Heavy and light chain edits on an antibody against S100-A10

The surface this antibody covers on protein S100-A10 is mostly helical. Leucine, isoleucine, alanine and aromatic side chains form a greasy centre, with charged residues around it and a polar loop containing lysine and asparagine along one side. S100-A10 is best known as a partner of annexin A2. All structures and binding effects below come from computation; nobody has measured them.

Target, S100-A10: MPSKTEIAMETLITSFHEFSGDKNYLTKDEFKSLLEKEFCGLLENQKNPNIAIDYLLREISQSRDDLVSFQEYFNLLAGLTIACNTFYGEEKKKGVKM
Starting antibody, heavy then light: VH: QVQLVQSGAEVKKPGSSVKVSCKASGGTLSRSRVSWVRQAPGQGLEWMGWILVRHDLENYAQKFQGRVIITADESSNTAYMELNSLKSEDTAVYYCAKYVFDSSLGGFFFFDLTRDIWGQGTMVTVSS VL: DIVLTQTPLSLPVSLGDQASISCRSSQSLLNRNGNTNLHWYLQKPGQSPKLLIYKVSNRDSGVPDRFSGSGSGTDFTLKISRVEAEDLGVYFCSQIEPFADDTFGAGTKLELK

Structure prediction before any mutation:
């Protein structure tokens, strides 16, 4: 049986391909759909979620065609994970006296 | 040291348009969000809109939607605000303000805009 | 849509007085990341607004320690422990988020009695 980490990695991979299909990249609309389905909690706090999505797309798409490869998608996930880990460490320091 | 220098004062007739410039020196606007804020005589601050310069993404206050156009030119390091169909109540000082995004990919989720820098203001007078 | 309500709108003082200015938000400003992007600006006559306090309680560079900010959620306060002549002007609270509208309070005029 796969480990929890292996399952998480498989989920990240299958989520991408659920939206990209056989073409191995996401269009702008597919990237938006992926973020809305898989990252809806992160988007709920944004007043203008469409602007936030366009910002992310233009930050990660190196081709400037508004297309997102798996590598670009994974770079976004890595950045989010690093940011979450930094925030997690700060939370522990603030809550020390318990 | 980064500075924002705005274009000079203008006197305009009702129904005309004005375009105010905001040029950065000592730094770049490329990775900046530039807001436009006006202040009528004796009044508070009124936000008009902003632009994410590098991304060419704009957000406008509903009051000004359809009358204001905010643009930027990365090569000249200059942002612009154009206000159309001017009325006497548009008489105000117009400010640009620069905010810098965190450069991380997770910026909008976990890192906020940091310190701001304001231009000197541009007086626009609308009178017959 | 967020509305920031400042009280009082005018605050007459004598030099050396303590001053307290309130800013109340129509919604909680606590973000998912634990940050609160409520800022305070001072606008002196004939000048642009200048950042004074950012993220509730952090003094900008060069701001004297007689200025302090506090609060959470919807209620925020700027305090001046001992007013000096250079502190006179209009104080604004604001909320500024990366992808949202910028919001300003109506301002509080700190002026001599």
């Amino acid at each position: 049986m796969p480990s929890k980490t292996e399952i998480a990695m498989e989920t990240l991979i299958t989520s991408f391909h659920e939206f990209s299909g056989d073409k191995n990249y996401l269009t702008k609309d597919e990237f938006k759909s992926l973020l809305e389905k898989e990252f809806c909690g992160l988007l709920e706090n944004q007043k203008n979620p469409n602007i936030a999505i366009d910002y992310l797309l233009r930050e990660i798409s190196q081709s400037r065609d508004d297309l997102v490869s798996f590598q670009e998608y994974f770079n976004l996930l890595a950045g989010l994970t690093i940011a979450c880990n930094t925030f997690y460490g700060e939370e522990k320091k603030k809550g020390v006296k318990m | 040291q980064v500075q924002l220098v705005q274009s000079g004062a203008e006197v305009k007739k009702p129904g005309s348009s004005v375009k105010v410039s905001c040029k950065a020196s000592g730094g770049t606007l490329s990775r900046s969000r530039v807001s436009w804020v006006r202040q009528a005589p004796g009044q508070g601050l009124e936000w008009m809109g902003w632009i994410l310069v590098r991304h060419d993404l704009e957000n406008y206050a509903q009051k000004f939607q359809g009358r204001v156009i905010i643009t930027a030119d990365e090569s000249s390091n200059t942002a612009y605000m154009e206000l159309n169909s001017l009325k006497s109540e548009d008489t105000a000082v117009y400010y640009c303000a620069k905010y810098v995004f965190d450069s991380s990919l997770g910026g909008f989720f976990f890192f906020d805009l940091t310190r701001d820098i304001w231009g000197q203001g541009t007086m626009v007078t609308v009178s017959s | 849509d967020i509305v920031l309500t400042q009280t009082p709108l005018s605050l007459p003082v004598s030099l050396g007085d303590q001053a307290s200015i309130s800013c109340r938000s129509s919604q909680s400003l606590l973000n998912r990341n634990g940050n609160t992007n409520l800022h305070w600006y001072l606008q002196k006559p004939g000048q642009s607004p200048k950042l004074l306090i950012y993220k509730v309680s952090n003094r900008d560079s060069g701001v004297p320690d007689r200025f302090s900010g506090s609060g959470s959620g919807t209620d925020f306060t700027l305090k001046i422990s001992r007013v000096e002549a250079e502190d006179l002007g209009v104080y604004f609270c604001s909320q500024i988020e990366p992808f949202a509208d910028d919001t300003f309070g109506a301002g509080t005029k700190l002026e001599l009695k």

Numbering runs sequentially along each chain. In the starting model, heavy L52, H55 and L57 sit around target Y55 and R58, and heavy F108, F109 and F110 reach the greasy centre. Light F99 covers I51, A52 and Y55, while light A100 lies against K47. Each mutant is compared with the parent, meaning the best design so far.

1. The first mutant carries one edit, F to L at light position 99 in CDR-L3. The old phenylalanine rests on target I51, A52 and Y55. The edit is predicted to be neutral, so the parent stays. The new leucine keeps all three contacts, which probably explains the small effect: it is smaller and not aromatic, but still nonpolar. Elsewhere, heavy R31 loses its salt bridge with E59, while heavy L105 gains contacts with L76 and G79.

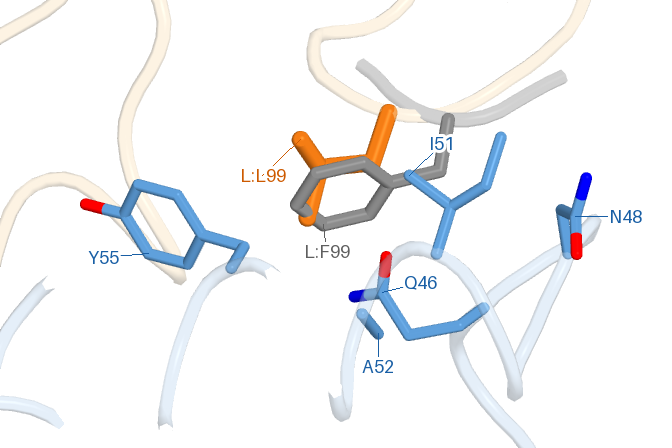
Light F99L, with the old side chain in gray, the new one in orange and target residues Q46, N48, I51, A52 and Y55 in blue. Throughout, dashed lines are the polar contacts of just the one model drawn; the discussion ignores those that don't recur across predictions.

2. Four edits come together here: heavy L to V at 57, N to D at 59 and F to V at 110, plus light D to A at 101. Heavy L57 touches D54, Y55 and R58, N59 sits on I51, and F110 covers A83 and C84; light D101 has no steady contact with the target. The modelled interaction gets much weaker, and the parent is kept. The model no longer settles on a reliable placement, so there are no new contacts to read. Trimming two nonpolar side chains and setting a charge near I51 could each hurt, but the edits can't be separated.

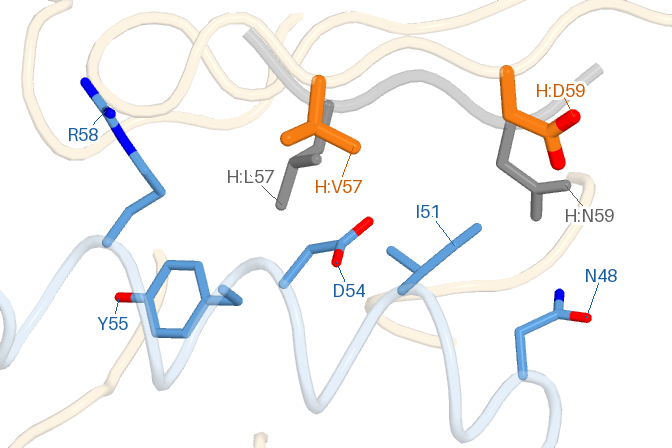
Heavy L57V and N59D, shown with target residues N48, I51, D54, Y55 and R58.

3. This mutant combines heavy L to I at 52, G to A at 107 and F to L at 109 with light F to L at 99. Before the edits, heavy L52 touches Y55, F109 covers L42, L56 and L80, G107 has no steady contact, and light F99 sits on I51, A52 and Y55. Together they are predicted to be beneficial, and this mutant becomes the new parent. Heavy I52 still touches Y55, light L99 keeps its three neighbours, and heavy L109 retains only L80. Heavy S104, which is not edited, now hydrogen-bonds to E59 and, through its backbone, to Y55. Those polar contacts may account for the gain, though no single edit can claim it. The light-chain edit was neutral by itself in the starting design.

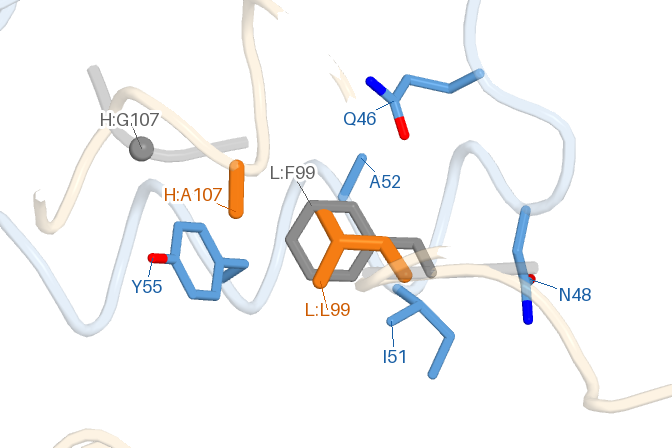
Light F99L and heavy G107A, shown with target residues Q46, N48, I51, A52 and Y55.

4. Now light position 99 goes from L back to F in the new parent. The leucine sits on I51, A52 and Y55. This time the swap is predicted to be deleterious, and the parent does not change. The phenylalanine holds the same three residues and adds Q46, so its own contacts don't explain the loss. The heavy chain does change: L105 leaves L80, F111 leaves N45, and F108 loses its backbone hydrogen bond to Q46. Perhaps the larger ring crowds the remodelled heavy loop.

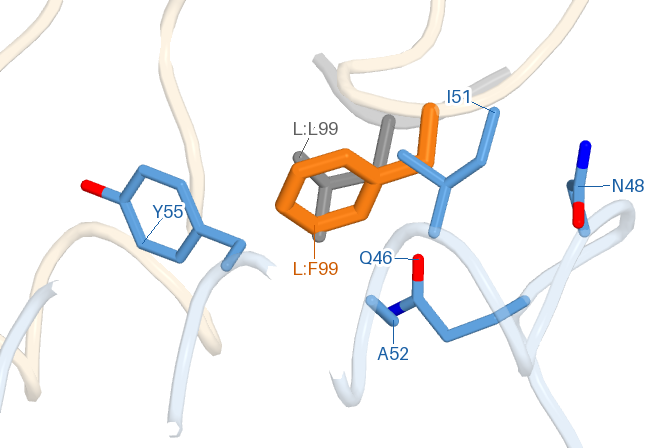
Light L99F, shown with target residues Q46, N48, I51, A52 and Y55.

5. The edit is F to L at heavy position 111 in CDR-H3, where the phenylalanine lies against N45 and Q46. Its predicted effect is neutral, and the parent carries on unchanged. Leucine makes no steady contact of its own, and light R32 no longer rests on N45. In this pose the aromatic ring seems to contribute little, perhaps because its neighbours are polar.

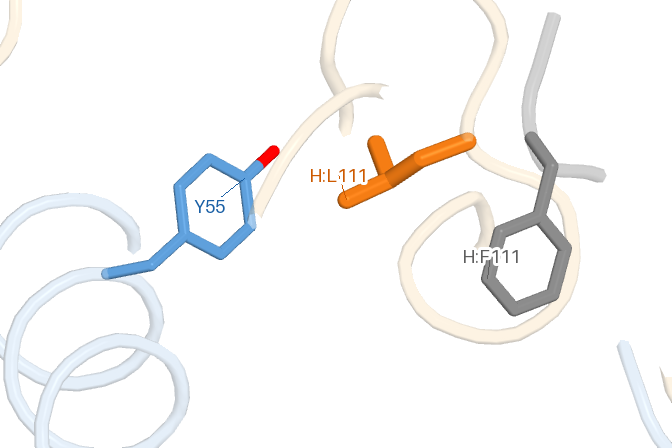
Heavy F111L, with the old binder laid onto the new pose and target residue Y55 drawn.

6. Here heavy L105 becomes N, heavy L109 becomes H, light N31 becomes P and light L99 becomes T. In the parent, heavy L105 touches G79 and L80, and L109 touches L80. Light N31 hydrogen-bonds to K47, and light L99 covers I51, A52 and Y55. The modelled interaction gets much weaker, so the parent remains. No dependable pose comes out of the model. Three leucines facing mostly nonpolar surface have become more polar, a plausible cause, but the proline also removes a hydrogen-bonding side chain, and nothing here isolates one edit.

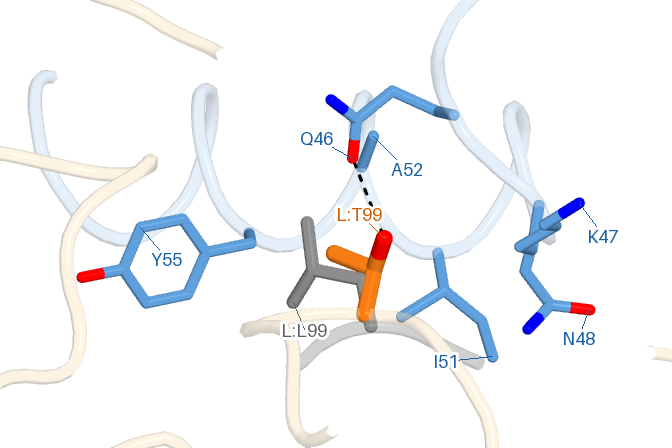
Light L99T, shown with target residues Q46, K47, N48, I51, A52 and Y55.

7. At light position 97, E changes to D. The glutamate forms a salt bridge with target K47. The prediction is neutral, and the parent stays in place. Aspartate makes the same salt bridge and still lies against the lysine. It is one carbon shorter but carries the same negative charge, which is probably what counts beside K47.

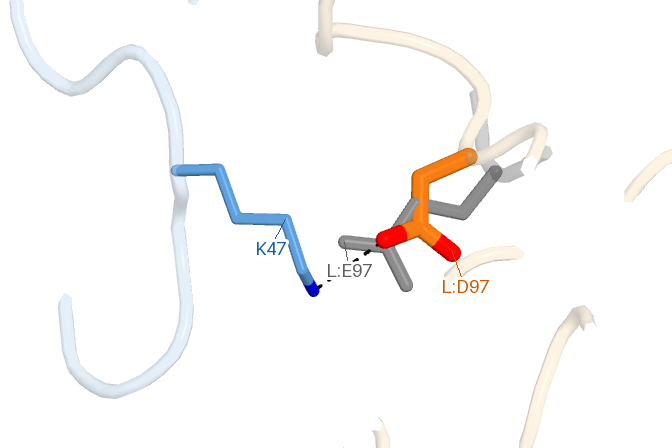
Light E97D, shown with target residue K47.

8. Light position 32 in CDR-L1 goes from R to N. The arginine side chain hydrogen-bonds to the backbone of G41 and rests on N45. Again there is essentially no predicted change, and the edit is not carried forward. Asparagine loses those contacts but hydrogen-bonds to N45 through its own backbone, which may compensate. Heavy S104 also stops touching E59. In this pose, a positive charge at light 32 does not appear essential.

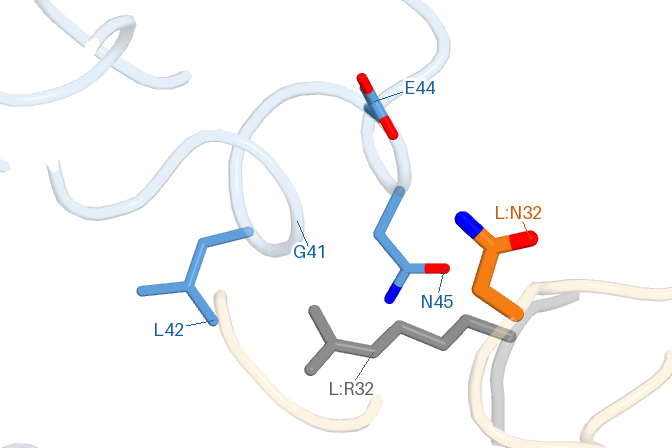
Light R32N, shown with target residues G41, L42, E44 and N45.

9. Four edits arrive at once: heavy H to Y at 55, L to W at 57 and F to V at 108, with light A to Y at 100. Heavy H55 contacts Y55, R58 and E59, with hydrogen bonds to the last two, and L57 touches Y55. Heavy F108 covers L42, Q46, A52, Y55 and L56, and light A100 sits on K47. This combination is predicted to be strongly deleterious, so the parent is retained. The modelled pose is unreliable, leaving no contacts to compare. Three of the new side chains are larger aromatics, so crowding is possible, but the group cannot say which edit does the damage.

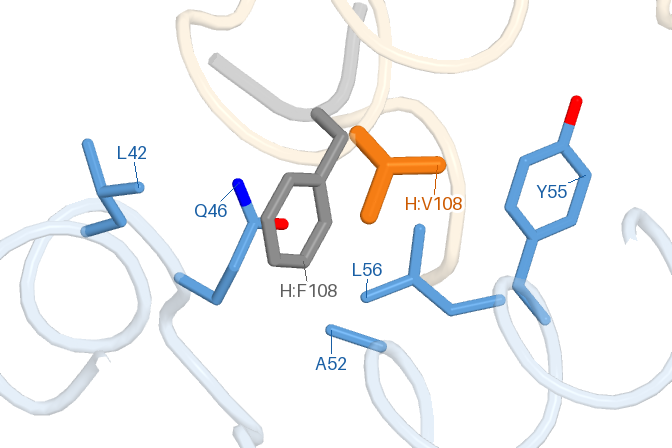
Heavy F108V, shown with target residues L42, Q46, A52, Y55 and L56.

10. This mutant makes only the F to V edit at heavy position 108. As before, the phenylalanine touches L42, Q46, A52, Y55 and L56, and its backbone hydrogen-bonds to Q46. The modelled interaction gets stronger, and the mutant becomes the new parent. Valine itself touches only Y55, but the whole pose shifts. Heavy L105 now reaches E59 and N75, and the backbone of heavy G106 bonds to E59, while H55 and S104 give up their hydrogen bonds to E59. A likely reading is that a smaller nonpolar side chain lets the loop settle differently. It also means that this edit alone does not explain the previous failure.

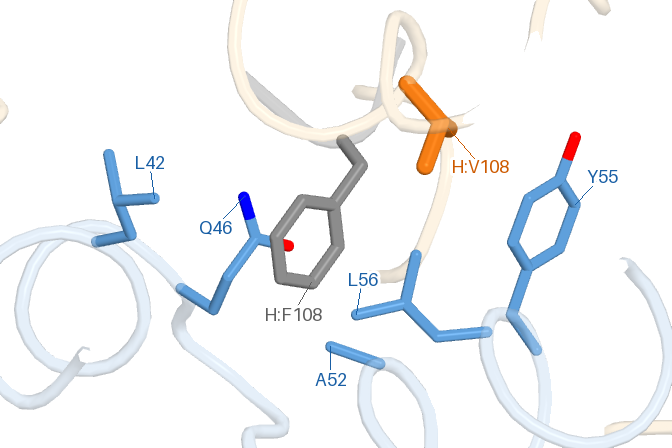
Heavy F108V as a single edit, shown with target residues L42, Q46, A52, Y55 and L56.

11. The edits are heavy L to Y at 105 and G to E at 106, with light L to E at 99 and A to D at 100. Heavy L105 touches E59 and N75, and G106 holds E59 through its backbone. Light L99 covers I51, A52 and Y55 and makes a backbone hydrogen bond to N48, while light A100 sits on K47. A much weaker interaction is predicted, and the parent survives. Once more, the model gives no trustworthy pose. New negative charges near E59 and on the greasy patch under light 99 are reasonable suspects, but they were not tested separately.

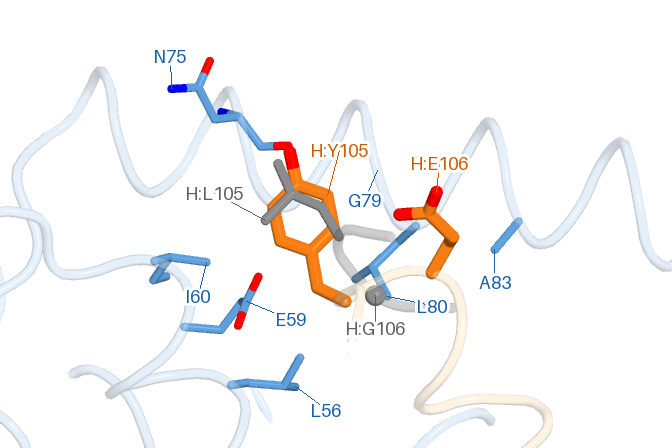
Heavy L105Y and G106E, shown with target residues L56, E59, I60, N75, G79, L80 and A83.

12. All four edits are in the heavy chain: H to R at 55, N to I at 59, A to I at 107 and V to Y at 108. H55 touches Y55, R58 and E59, N59 sits on I51, A107 just grazes A83, and V108 touches Y55. The set is predicted to be strongly deleterious, and the parent is unchanged. The pose can't be trusted, so the new contacts remain unknown. Three edits add bulk and the fourth brings a positive charge near R58, though E59 might offset that charge. The cause stays open.

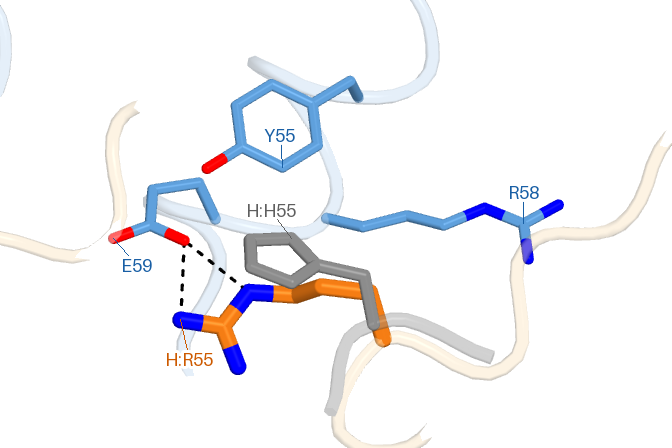
Heavy H55R, shown with target residues Y55, R58 and E59.

13. Heavy position 110 changes from F to M. The phenylalanine lies against L42, A83, C84 and F87. The modelled interaction gets weaker, so the parent keeps its place. Methionine only grazes N45 and Q46, and heavy L105 lets go of E59 and N75. New contacts appear, including a hydrogen bond from heavy H55 to E59, without making up the difference. Methionine is nonpolar too, so the aromatic ring may be what suits this pocket.

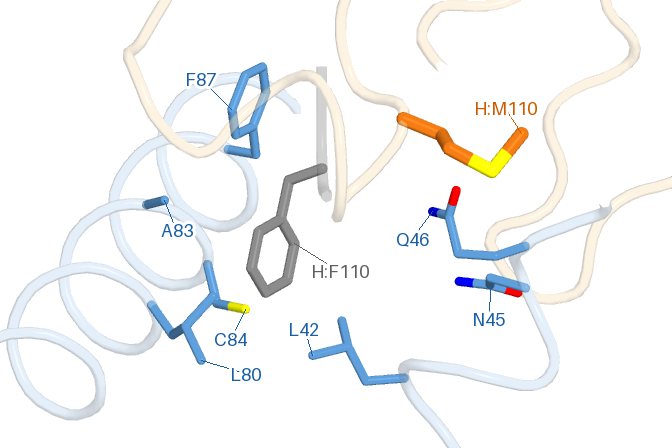
Heavy F110M, shown with target residues L42, N45, Q46, L80, A83, C84 and F87.

14. At heavy position 106, G becomes N. The glycine's contact is a backbone hydrogen bond to E59. This edit is predicted to be deleterious, and the parent holds. Asparagine loses that bond and only brushes A83, while L105 leaves E59 and N75. Heavy H55 and S104 regain hydrogen bonds to E59, yet the prediction still falls. Glycine has no side chain to accommodate, which may be why the loop fits better with it.

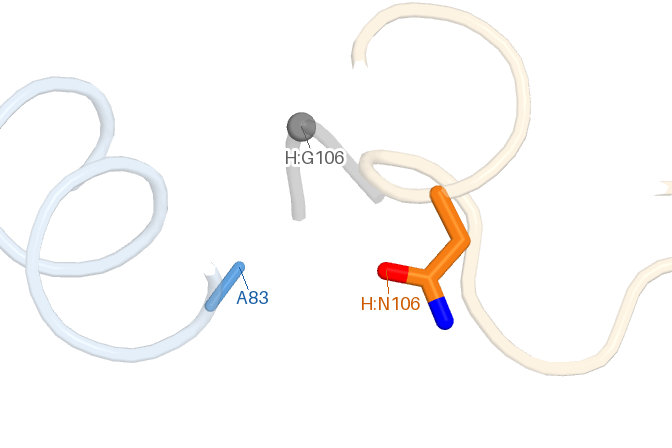
Heavy G106N, with the old binder laid onto the new pose and target residue A83 drawn.

15. Heavy position 108 goes from V to S. The valine touches Y55. The interaction is predicted to become much weaker, and the parent stays. Serine finds no steady contact, G106 loses its backbone bond to E59, W50 leaves I51, and F110 leaves C84. Serine is small but polar, so the nonpolar character of valine probably matters here as well as its size.

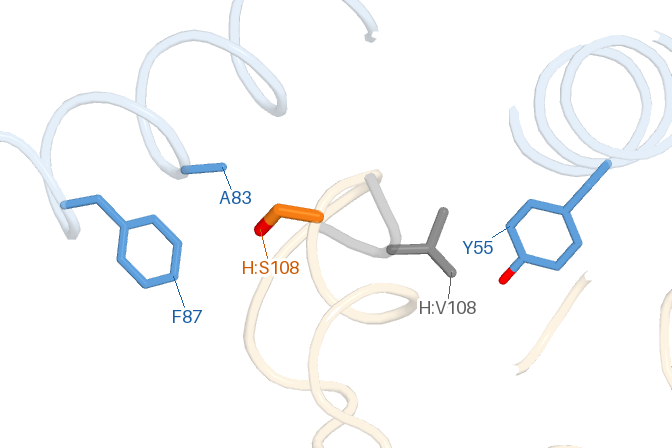
Heavy V108S, shown with target residues Y55, A83 and F87.

The best design overall is the mutant from paragraph 10. It carries heavy I52, A107, V108 and L109 and light L99, and its predicted binding is far stronger than that of the starting antibody.

Best design, heavy then light: VH: QVQLVQSGAEVKKPGSSVKVSCKASGGTLSRSRVSWVRQAPGQGLEWMGWIIVRHDLENYAQKFQGRVIITADESSNTAYMELNSLKSEDTAVYYCAKYVFDSSLGAVLFFDLTRDIWGQGTMVTVSS VL: DIVLTQTPLSLPVSLGDQASISCRSSQSLLNRNGNTNLHWYLQKPGQSPKLLIYKVSNRDSGVPDRFSGSGSGTDFTLKISRVEAEDLGVYFCSQIEPLADDTFGAGTKLELK

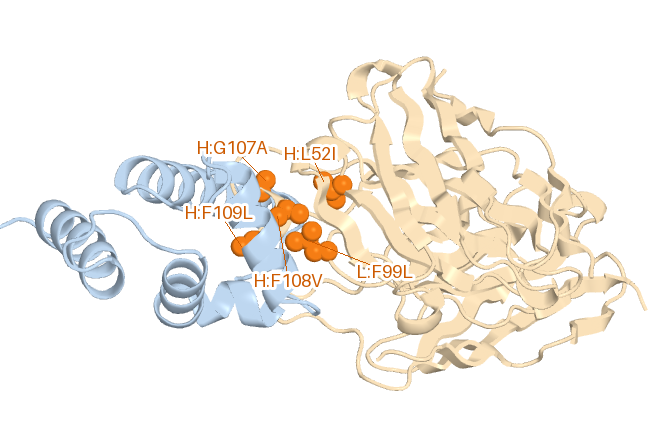
The whole final complex, with the target in pale blue, the binder in pale orange and the side chains that differ from the start as orange spheres.

What this target wants, as far as the predictions go, is a nonpolar heavy loop over its helices. Heavy 108 favors a compact nonpolar residue: valine beats phenylalanine, and serine is much worse. Heavy 110 favors phenylalanine, set among L42, A83, C84 and F87. Heavy 106 favors glycine, whose backbone reaches E59. Light 99 favors leucine over I51, A52 and Y55; phenylalanine is equal in the starting design but worse after the heavy loop changes. Light 97 wants a negative charge for K47, and either acid serves.

Some positions are more forgiving or less certain. Light 32 tolerates asparagine and heavy 111 tolerates leucine, but both were tested before the pose shifted. Heavy 55, 57, 59 and 105 hold useful contacts, yet their replacements were tried only in failing groups, so keeping H, L, N and L is caution rather than proof. The things to avoid are polar replacements at heavy 108, a side chain at heavy 106 and, more tentatively, charge or extra bulk added at several contact positions at once.